# Mutating a Minibinder Against a Cupin Domain Protein

The target was a cupin domain-containing protein from Actinomycetes.

Target sequence: MGDAGDAGAASGVAVVMRKNDRPVFRDPETGFERHMVSAAPGAGGAEMIVHYLAAQVSTGLLPAYPPGTEKQLVVLEGTLTVAIGGISETLNTGDSLFFQADADHGFANRTNAPCEYIMIISRRT

Starting binder sequence: MVKIIDYPFIYEAPDKKEYNASVRLVVNEKTAEVLDPEIKVPEELVPETYRLISDYMRIIAARELRK

Backbone model:
Amino acid sequence: MGDAGDAGAASGVAVVMRKNDRPVFRDPETGFERHMVSAAPGAGGAEMIVHYLAAQVSTGLLPAYPPGTEKQLVVLEGTLTVAIGGISETLNTGDSLFFQADADHGFANRTNAPCEYIMIISRRT
Amino acid sequence: MVKIIDYPFIYEAPDKKEYNASVRLVVNEKTAEVLDPEIKVPEELVPETYRLISDYMRIIAARELRK
Repeated sequence: MGDAGDAGAASGVAVVMRKNDRPVFRDPETGFERHMVSAAPGAGGAEMIVHYLAAQVSTGLLPAYPPGTEKQLVVLEGTLTVAIGGISETLNTGDSLFFQADADHGFANRTNAPCEYIMIISRRT
Repeated sequence: MVKIIDYPFIYEAPDKKEYNASVRLVVNEKTAEVLDPEIKVPEELVPETYRLISDYMRIIAARELRK
């Protein structure tokens, strides 16, 4: 019972999310968008979400999450300011960041150009 | 002390169908903690919309408390 039928599909559990099939959230007040990129929700304990943050828009400061929530991001276009526990970092296109989300944190685009970043949200056990 | 927030959003499903949705948040006014959120979409869409918006609920709560 060979794996011929499984070589690229079944036993490897490859799941594709096509760009045009992404579920999308839009906040009509600010134009902020979240596009669900994760093809298998919760796989490996992580979610992957593309964010679009319009010029001069801020999320505001999110209260700390329960311990164990981790966030990673990379800026795909534009510039992103990230505030974490009273410290601020400015990330340019191509810069990445990892942090424990157990401190107050927030995201802002303080420029006149759109910002696109992808975030991975995960939990440690 | 809690505050009730009704917040509109647009959900775009994979087939590009758009839903004018909303979420009702029960929010602790001092901590911005979201208690007992309720998403107003057809019931079959609640799991996916919740997954997509759950972290943003905390952002909505914090922002709306400042208004």

Every structure and outcome here was predicted by computer, and none was measured in a laboratory.

## 1. F9->L

The starting binder served as the template, the best design so far. Its F9, in the first strand, packed against target F25. F9->L was computed to be neutral, so the template was kept. Leucine leaned on target D27 instead, while binder Y11 reached F25, perhaps compensating for the missing ring.

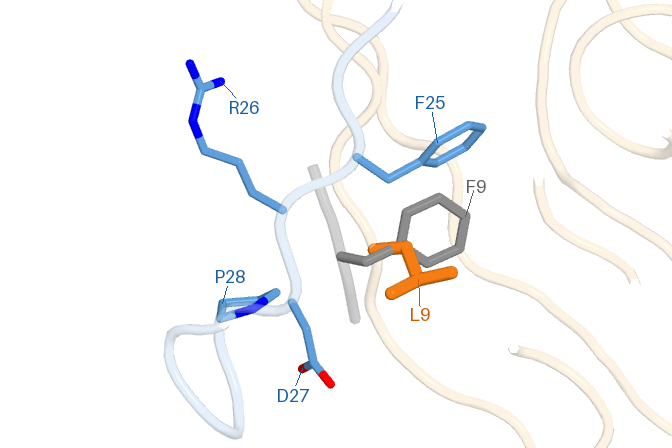
F9->L near target F25, R26, D27 and P28, with the old side chain gray, the new one orange and target residues blue. Dashes in these pictures mark polar contacts in a single prediction; the text counts only contacts that most of the models share.

## 2. A32->G

Binder A32, in a loop, only grazed target P63. The prediction for A32->G was essentially unchanged, and the template stayed. Glycine made no lasting contact, suggesting that the alanine's methyl group had contributed little.

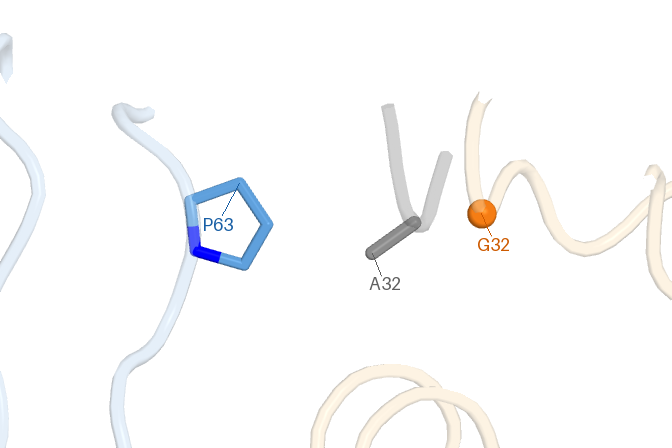
A32->G beside target P63.

## 3. P8->I

In the binder's first strand, P8 brushed target P28. Replacing it with isoleucine was computed to be strongly unfavorable. I8 touched P28 just as lightly, so local contacts did not explain the result. Elsewhere, binder E12 lost its salt bridge to target R26, and binder L52 left target V24. Proline's rigid backbone may have helped position the strand.

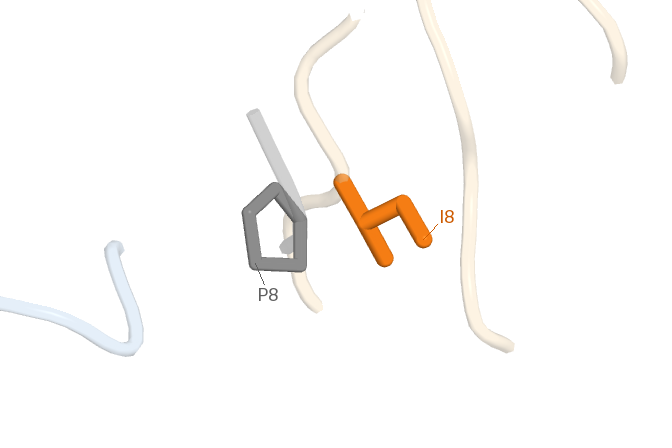
P8->I, with no target residue near enough to draw.

## 4. R51->E and D55->F

Both mutations lay in the binder's helix. R51 packed against target M36 and P41 and formed a salt bridge with E47, while D55 rested on target Y65 and hydrogen-bonded to it. The pair was computed to be unfavorable.

E51 had no stable contact, and F55 lay against target R34. Reversing the charge near E47 and removing a hydrogen-bond acceptor near Y65 could each have been costly.

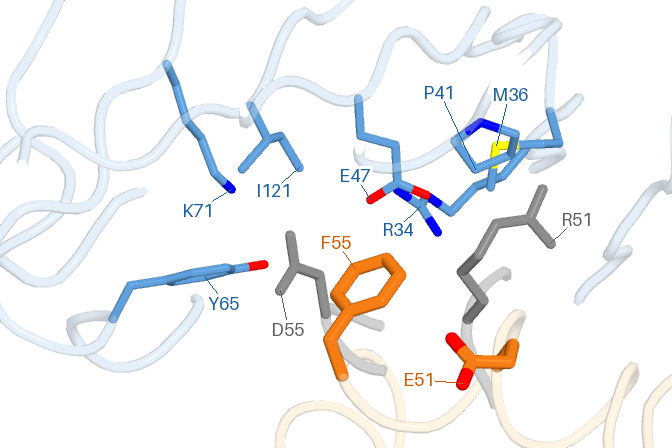
R51->E and D55->F among target R34, M36, P41, E47, Y65, K71 and I121.

## 5. F9->Q and L52->V

Binder F9 touched target F25. Helix residue L52 nestled among target P23, V24, F25 and M36, with a backbone hydrogen bond to R34. Together, F9->Q and L52->V were computed to be highly unfavorable.

The variant could not be placed reliably on the target. A polar glutamine and a shorter valine may have stripped away hydrophobic cover around F25, though neither could be blamed individually.

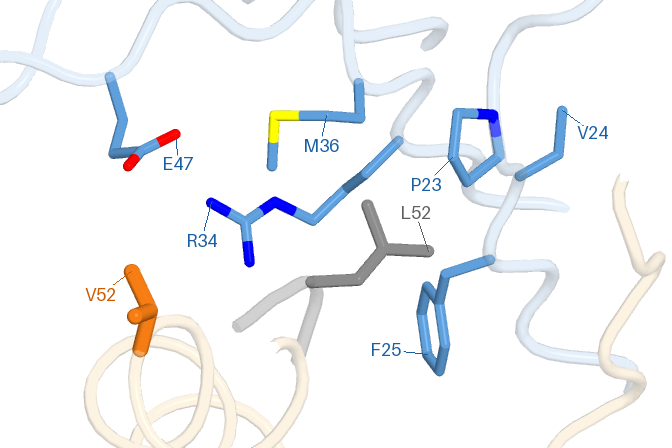
L52->V near target P23, V24, F25, R34, M36 and E47, with the variant overlaid on the earlier design's pose.

## 6. K67->M

The binder's terminal residue, K67, formed a salt bridge with target E29. The computed effect of K67->M was unfavorable. Methionine, similar in length but uncharged, found no steady partner. Binder E64 also moved away from the like-charged E29, but that relief apparently did not repay the lost ion pair.

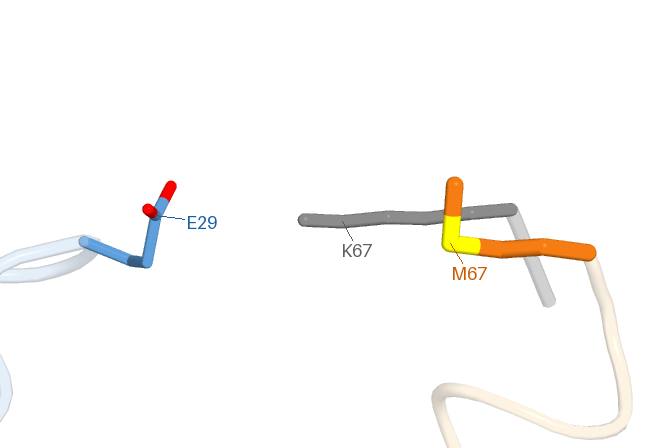
K67->M beside target E29.

## 7. R63->N

Late in the binder's helix, R63 paired with the negative charge of target D27. R63->N was computed to be an unfavorable exchange. Asparagine hydrogen-bonded to the backbone of target T59 instead. A short, neutral side chain was probably a poor substitute for arginine beside this acidic stretch.

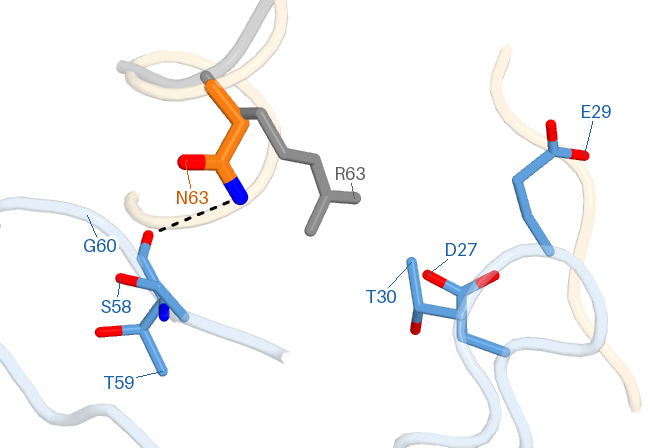
R63->N with target D27, E29, T30, S58, T59 and G60.

## 8. F9->T and R51->I

This variant altered binder F9, which lay against target F25, and binder R51, which contacted target M36, P41 and E47. The computed outcome was very unfavorable, and no dependable bound arrangement emerged. Threonine offers less hydrophobic surface than phenylalanine, and isoleucine cannot form a salt bridge, so either or both may have been responsible.

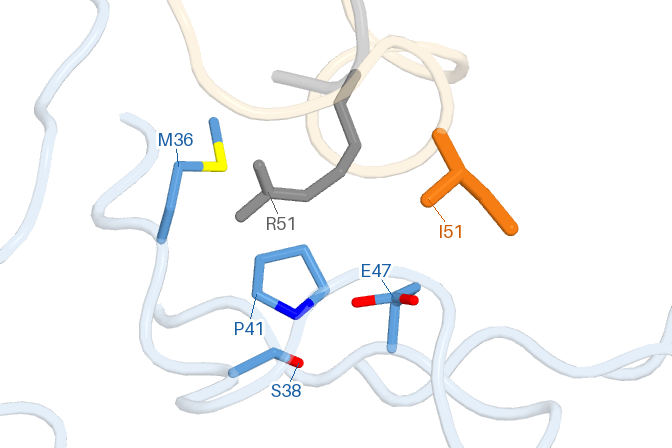
R51->I near target M36, S38, P41 and E47.

## 9. I53->F

Binder I53 packed against target F25 from the helix. Enlarging it to phenylalanine was computed to be unfavorable. The new ring still touched F25, and binder L52 gained packing with target R34, so the contacts offered no clear explanation. The extra bulk may have fitted poorly between the binder's helix and strands.

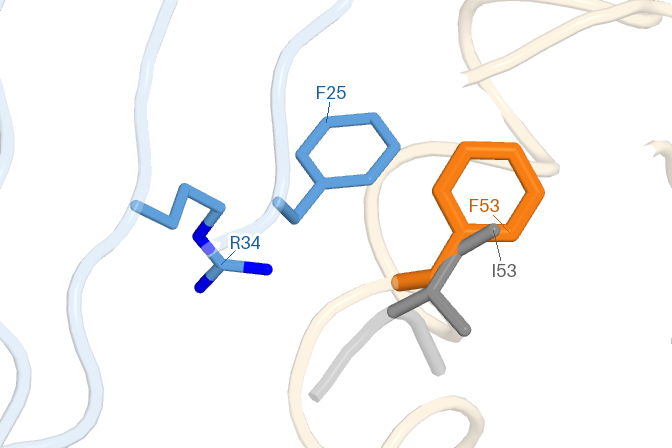
I53->F with target F25 and R34.

## 10. F9->L and L52->F

Here F9->L returned alongside L52->F. Both original binder residues touched target F25, and L52 also reached P23, V24, R34 and M36. The combination came out as unfavorable in the computation.

L9 contacted target F25 and D27, while F52 kept only F25 and M36. Binder R51 lost target P41, and binder Y56 lost F25. Because F9->L alone had been neutral, L52->F was the likelier cause, its rigid ring perhaps matching the site less well than leucine.

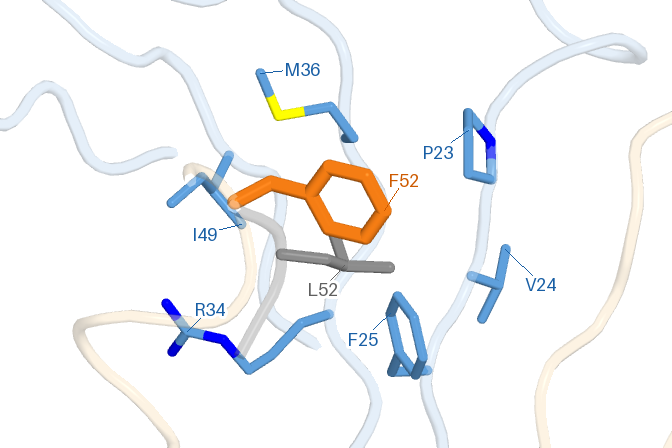
L52->F among target P23, V24, F25, R34, M36 and I49.

## 11. P14->K

Near the end of the binder's first strand, P14 rested against target D21. P14->K was computed to be favorable, and this variant became the template.

Lysine still packed against D21. In the binder's helix, R51 gained target G42 and L52 added packing with target R34, although binder D15 now sat near the like-charged D21. No salt bridge appeared for K14, but a positive charge in this acidic neighborhood, or a freer backbone, may have helped.

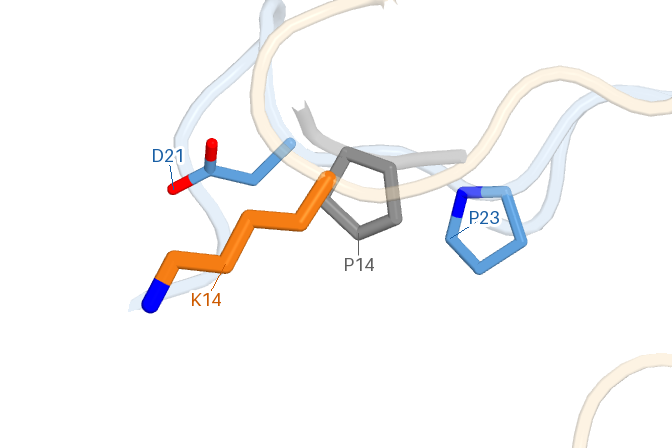
P14->K beside target D21 and P23.

## 12. Y7->H and E12->L

In the binder's first strand, Y7 packed against target D27 and hydrogen-bonded to it. E12 lay against target V24, shared a backbone hydrogen bond with it, and formed a salt bridge with R26. Introducing Y7->H and E12->L together was computed to be unfavorable.

H7 only skimmed target D27 and E29. L12 kept both V24 interactions but could not pair with R26. The two lost polar contacts were plausible causes, in unknown proportion.

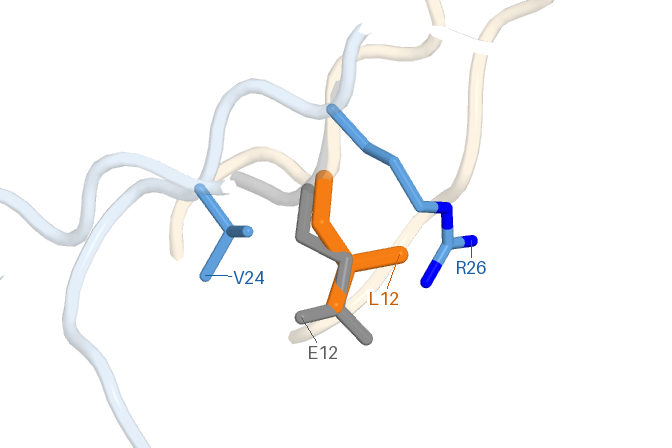
E12->L with target V24 and R26.

## 13. K16->V

K16, in the binder's second strand, lay against target N20. Changing it to valine was computed to make little difference, and the template was retained. V16 had no persistent contact, and binder E18 lost its salt bridge to target R26, while binder D55 gained a backbone hydrogen bond to target Y65. The lost contacts were apparently dispensable or offset.

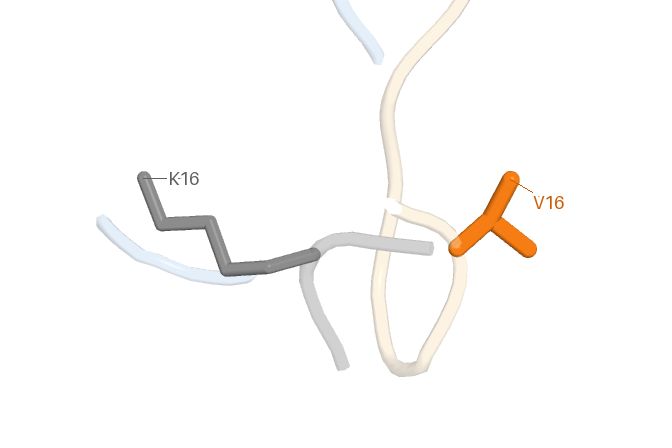
K16->V, with the old binder overlaid on the new pose and no target residue close enough to draw.

## 14. L52->R and D55->E

In the template, binder L52 contacted target P23, V24, F25, R34 and M36. Binder D55 formed salt bridges with target R34 and K71 and hydrogen-bonded to Y65. The variant carrying L52->R and D55->E was computed to be markedly unfavorable.

R52 reached target P41 but lost V24 and R34. E55 kept its bonds to Y65 and K71, but no longer formed a salt bridge with R34. Binder Y56 also lost its hold on target F25 and D27. A charge in the largely hydrophobic site at 52 may have been disruptive, though the longer acid at 55 could have contributed.

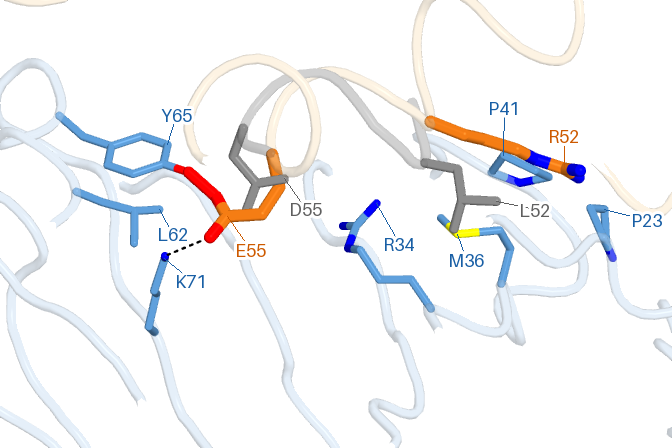
L52->R and D55->E among target P23, R34, M36, P41, L62, Y65 and K71.

## 15. A13->G and I59->E

Binder A13, in the first strand, lightly touched target N20 and R22. Binder I59, in the helix, packed against target T59 and L62. The computation rated A13->G with I59->E as favorable, and both entered the template.

G13 remained in only faint contact, while E59 lay against target T59 and G60. Binder D55 picked up target L62, and binder Y56 reached T59. Binder R58 exchanged its contacts with target P63, A64 and Y65 for a salt bridge with D104. This rearrangement may have produced the gain, but neither mutation was tested alone.

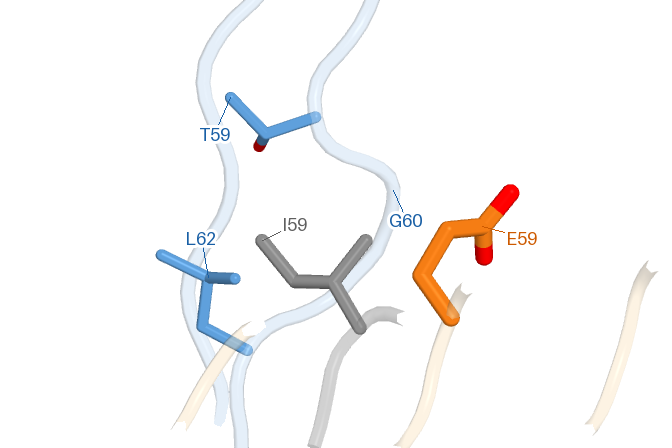
I59->E near target T59, G60 and L62.

## 16. Y11->F and D15->N

Binder strand residue Y11 packed against target P23, and loop residue D15 made backbone hydrogen bonds with target N20 and D21. Y11->F and D15->N were jointly computed to be favorable, and both were carried forward.

The new residues kept the same contacts, and binder R58 added a hydrogen bond to the backbone of target L61. Removing a negative charge near D21 may have helped, as may a more hydrophobic ring beside P23. The contacts could not separate these possibilities.

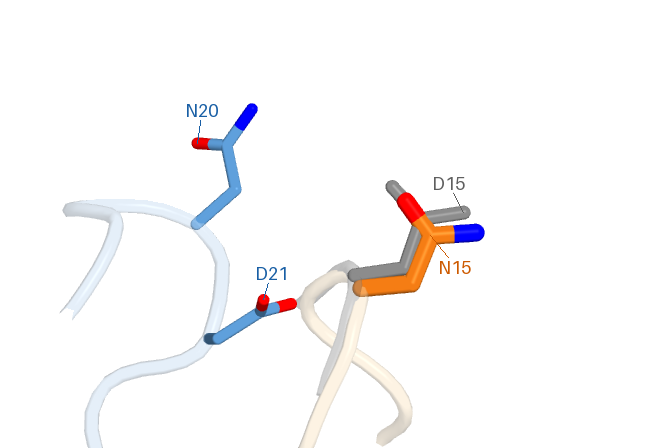
D15->N beside target N20 and D21.

## 17. E48->L

Early in the binder's helix, E48 touched target P23. The computed effect of E48->L was negligible, leaving the template in place. Leucine contacted both P23 and P41 of the target, yet the added packing brought no clear predicted benefit.

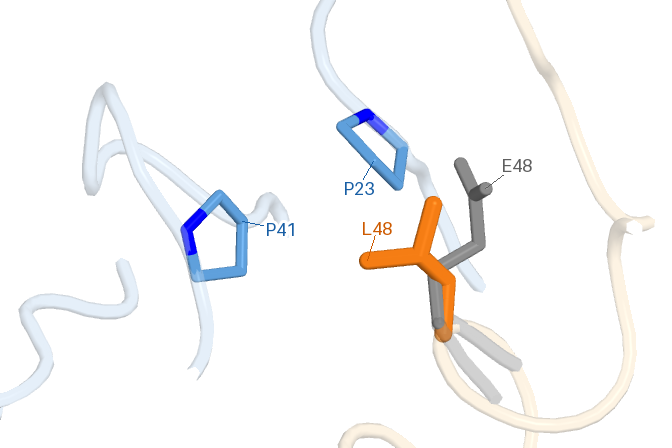
E48->L with target P23 and P41.

## 18. P37->A

Binder P37 sat in a loop without regular target contact. P37->A was computed to be neutral and was not adopted. Alanine also stayed clear of the target, consistent with a position outside the interface.

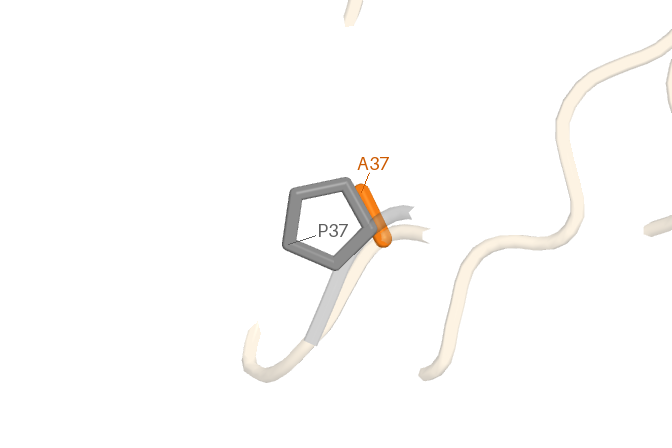
P37->A, with no target residue within drawing range.

## What the predictions favored

The best design was variant 16, which carried Y11->F, A13->G, P14->K, D15->N and I59->E. It was computed to be far more favorable than the start, with a confidently predicted interface.

Final binder sequence: MVKIIDYPFIFEGKNKKEYNASVRLVVNEKTAEVLDPEIKVPEELVPETYRLISDYMREIAARELRK

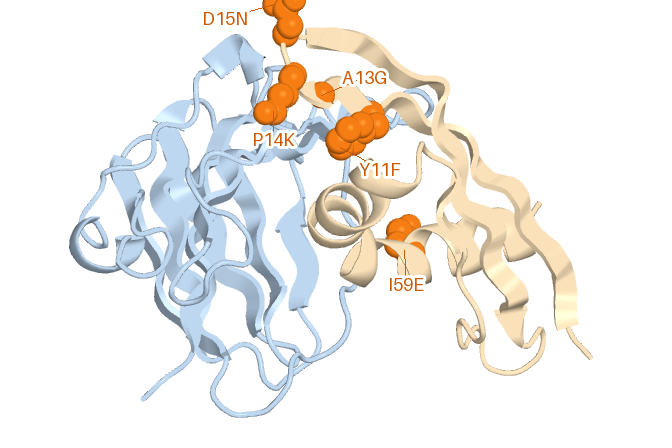
The final complex, with the target pale blue, the binder pale orange and side chains that differ from the start shown as orange spheres.

The predictions favored a binder strand paired with the target's V24–R26 strand through the backbones of binder I10 and E12, with a helix packed alongside. Target F25 was central, surrounded by binder F9, L52, I53 and Y56. Position 9 tolerated leucine, whereas both variants with a polar residue there, each carrying a second mutation, fared badly. Leucine at 52 and isoleucine at 53 were preferred over the replacements tried.

Around this core, the predictions favored complementary charges: binder R63 and K67 by target D27 and E29, and binder R58 by target D104. They also supported keeping binder R51 by target E47, binder D55 by target R34 and Y65, binder E12 by target R26, and binder Y7 by target D27, although these four were changed only in double mutants.

Near target D21, lysine at binder position 14 was favored. Binder F11 with N15, and G13 with E59, were supported only as pairs. The changes to avoid, by these predictions, were swapping binder P8 for isoleucine, crowding or charging the patch around target F25, and removing the positive charges facing target D27 and E29.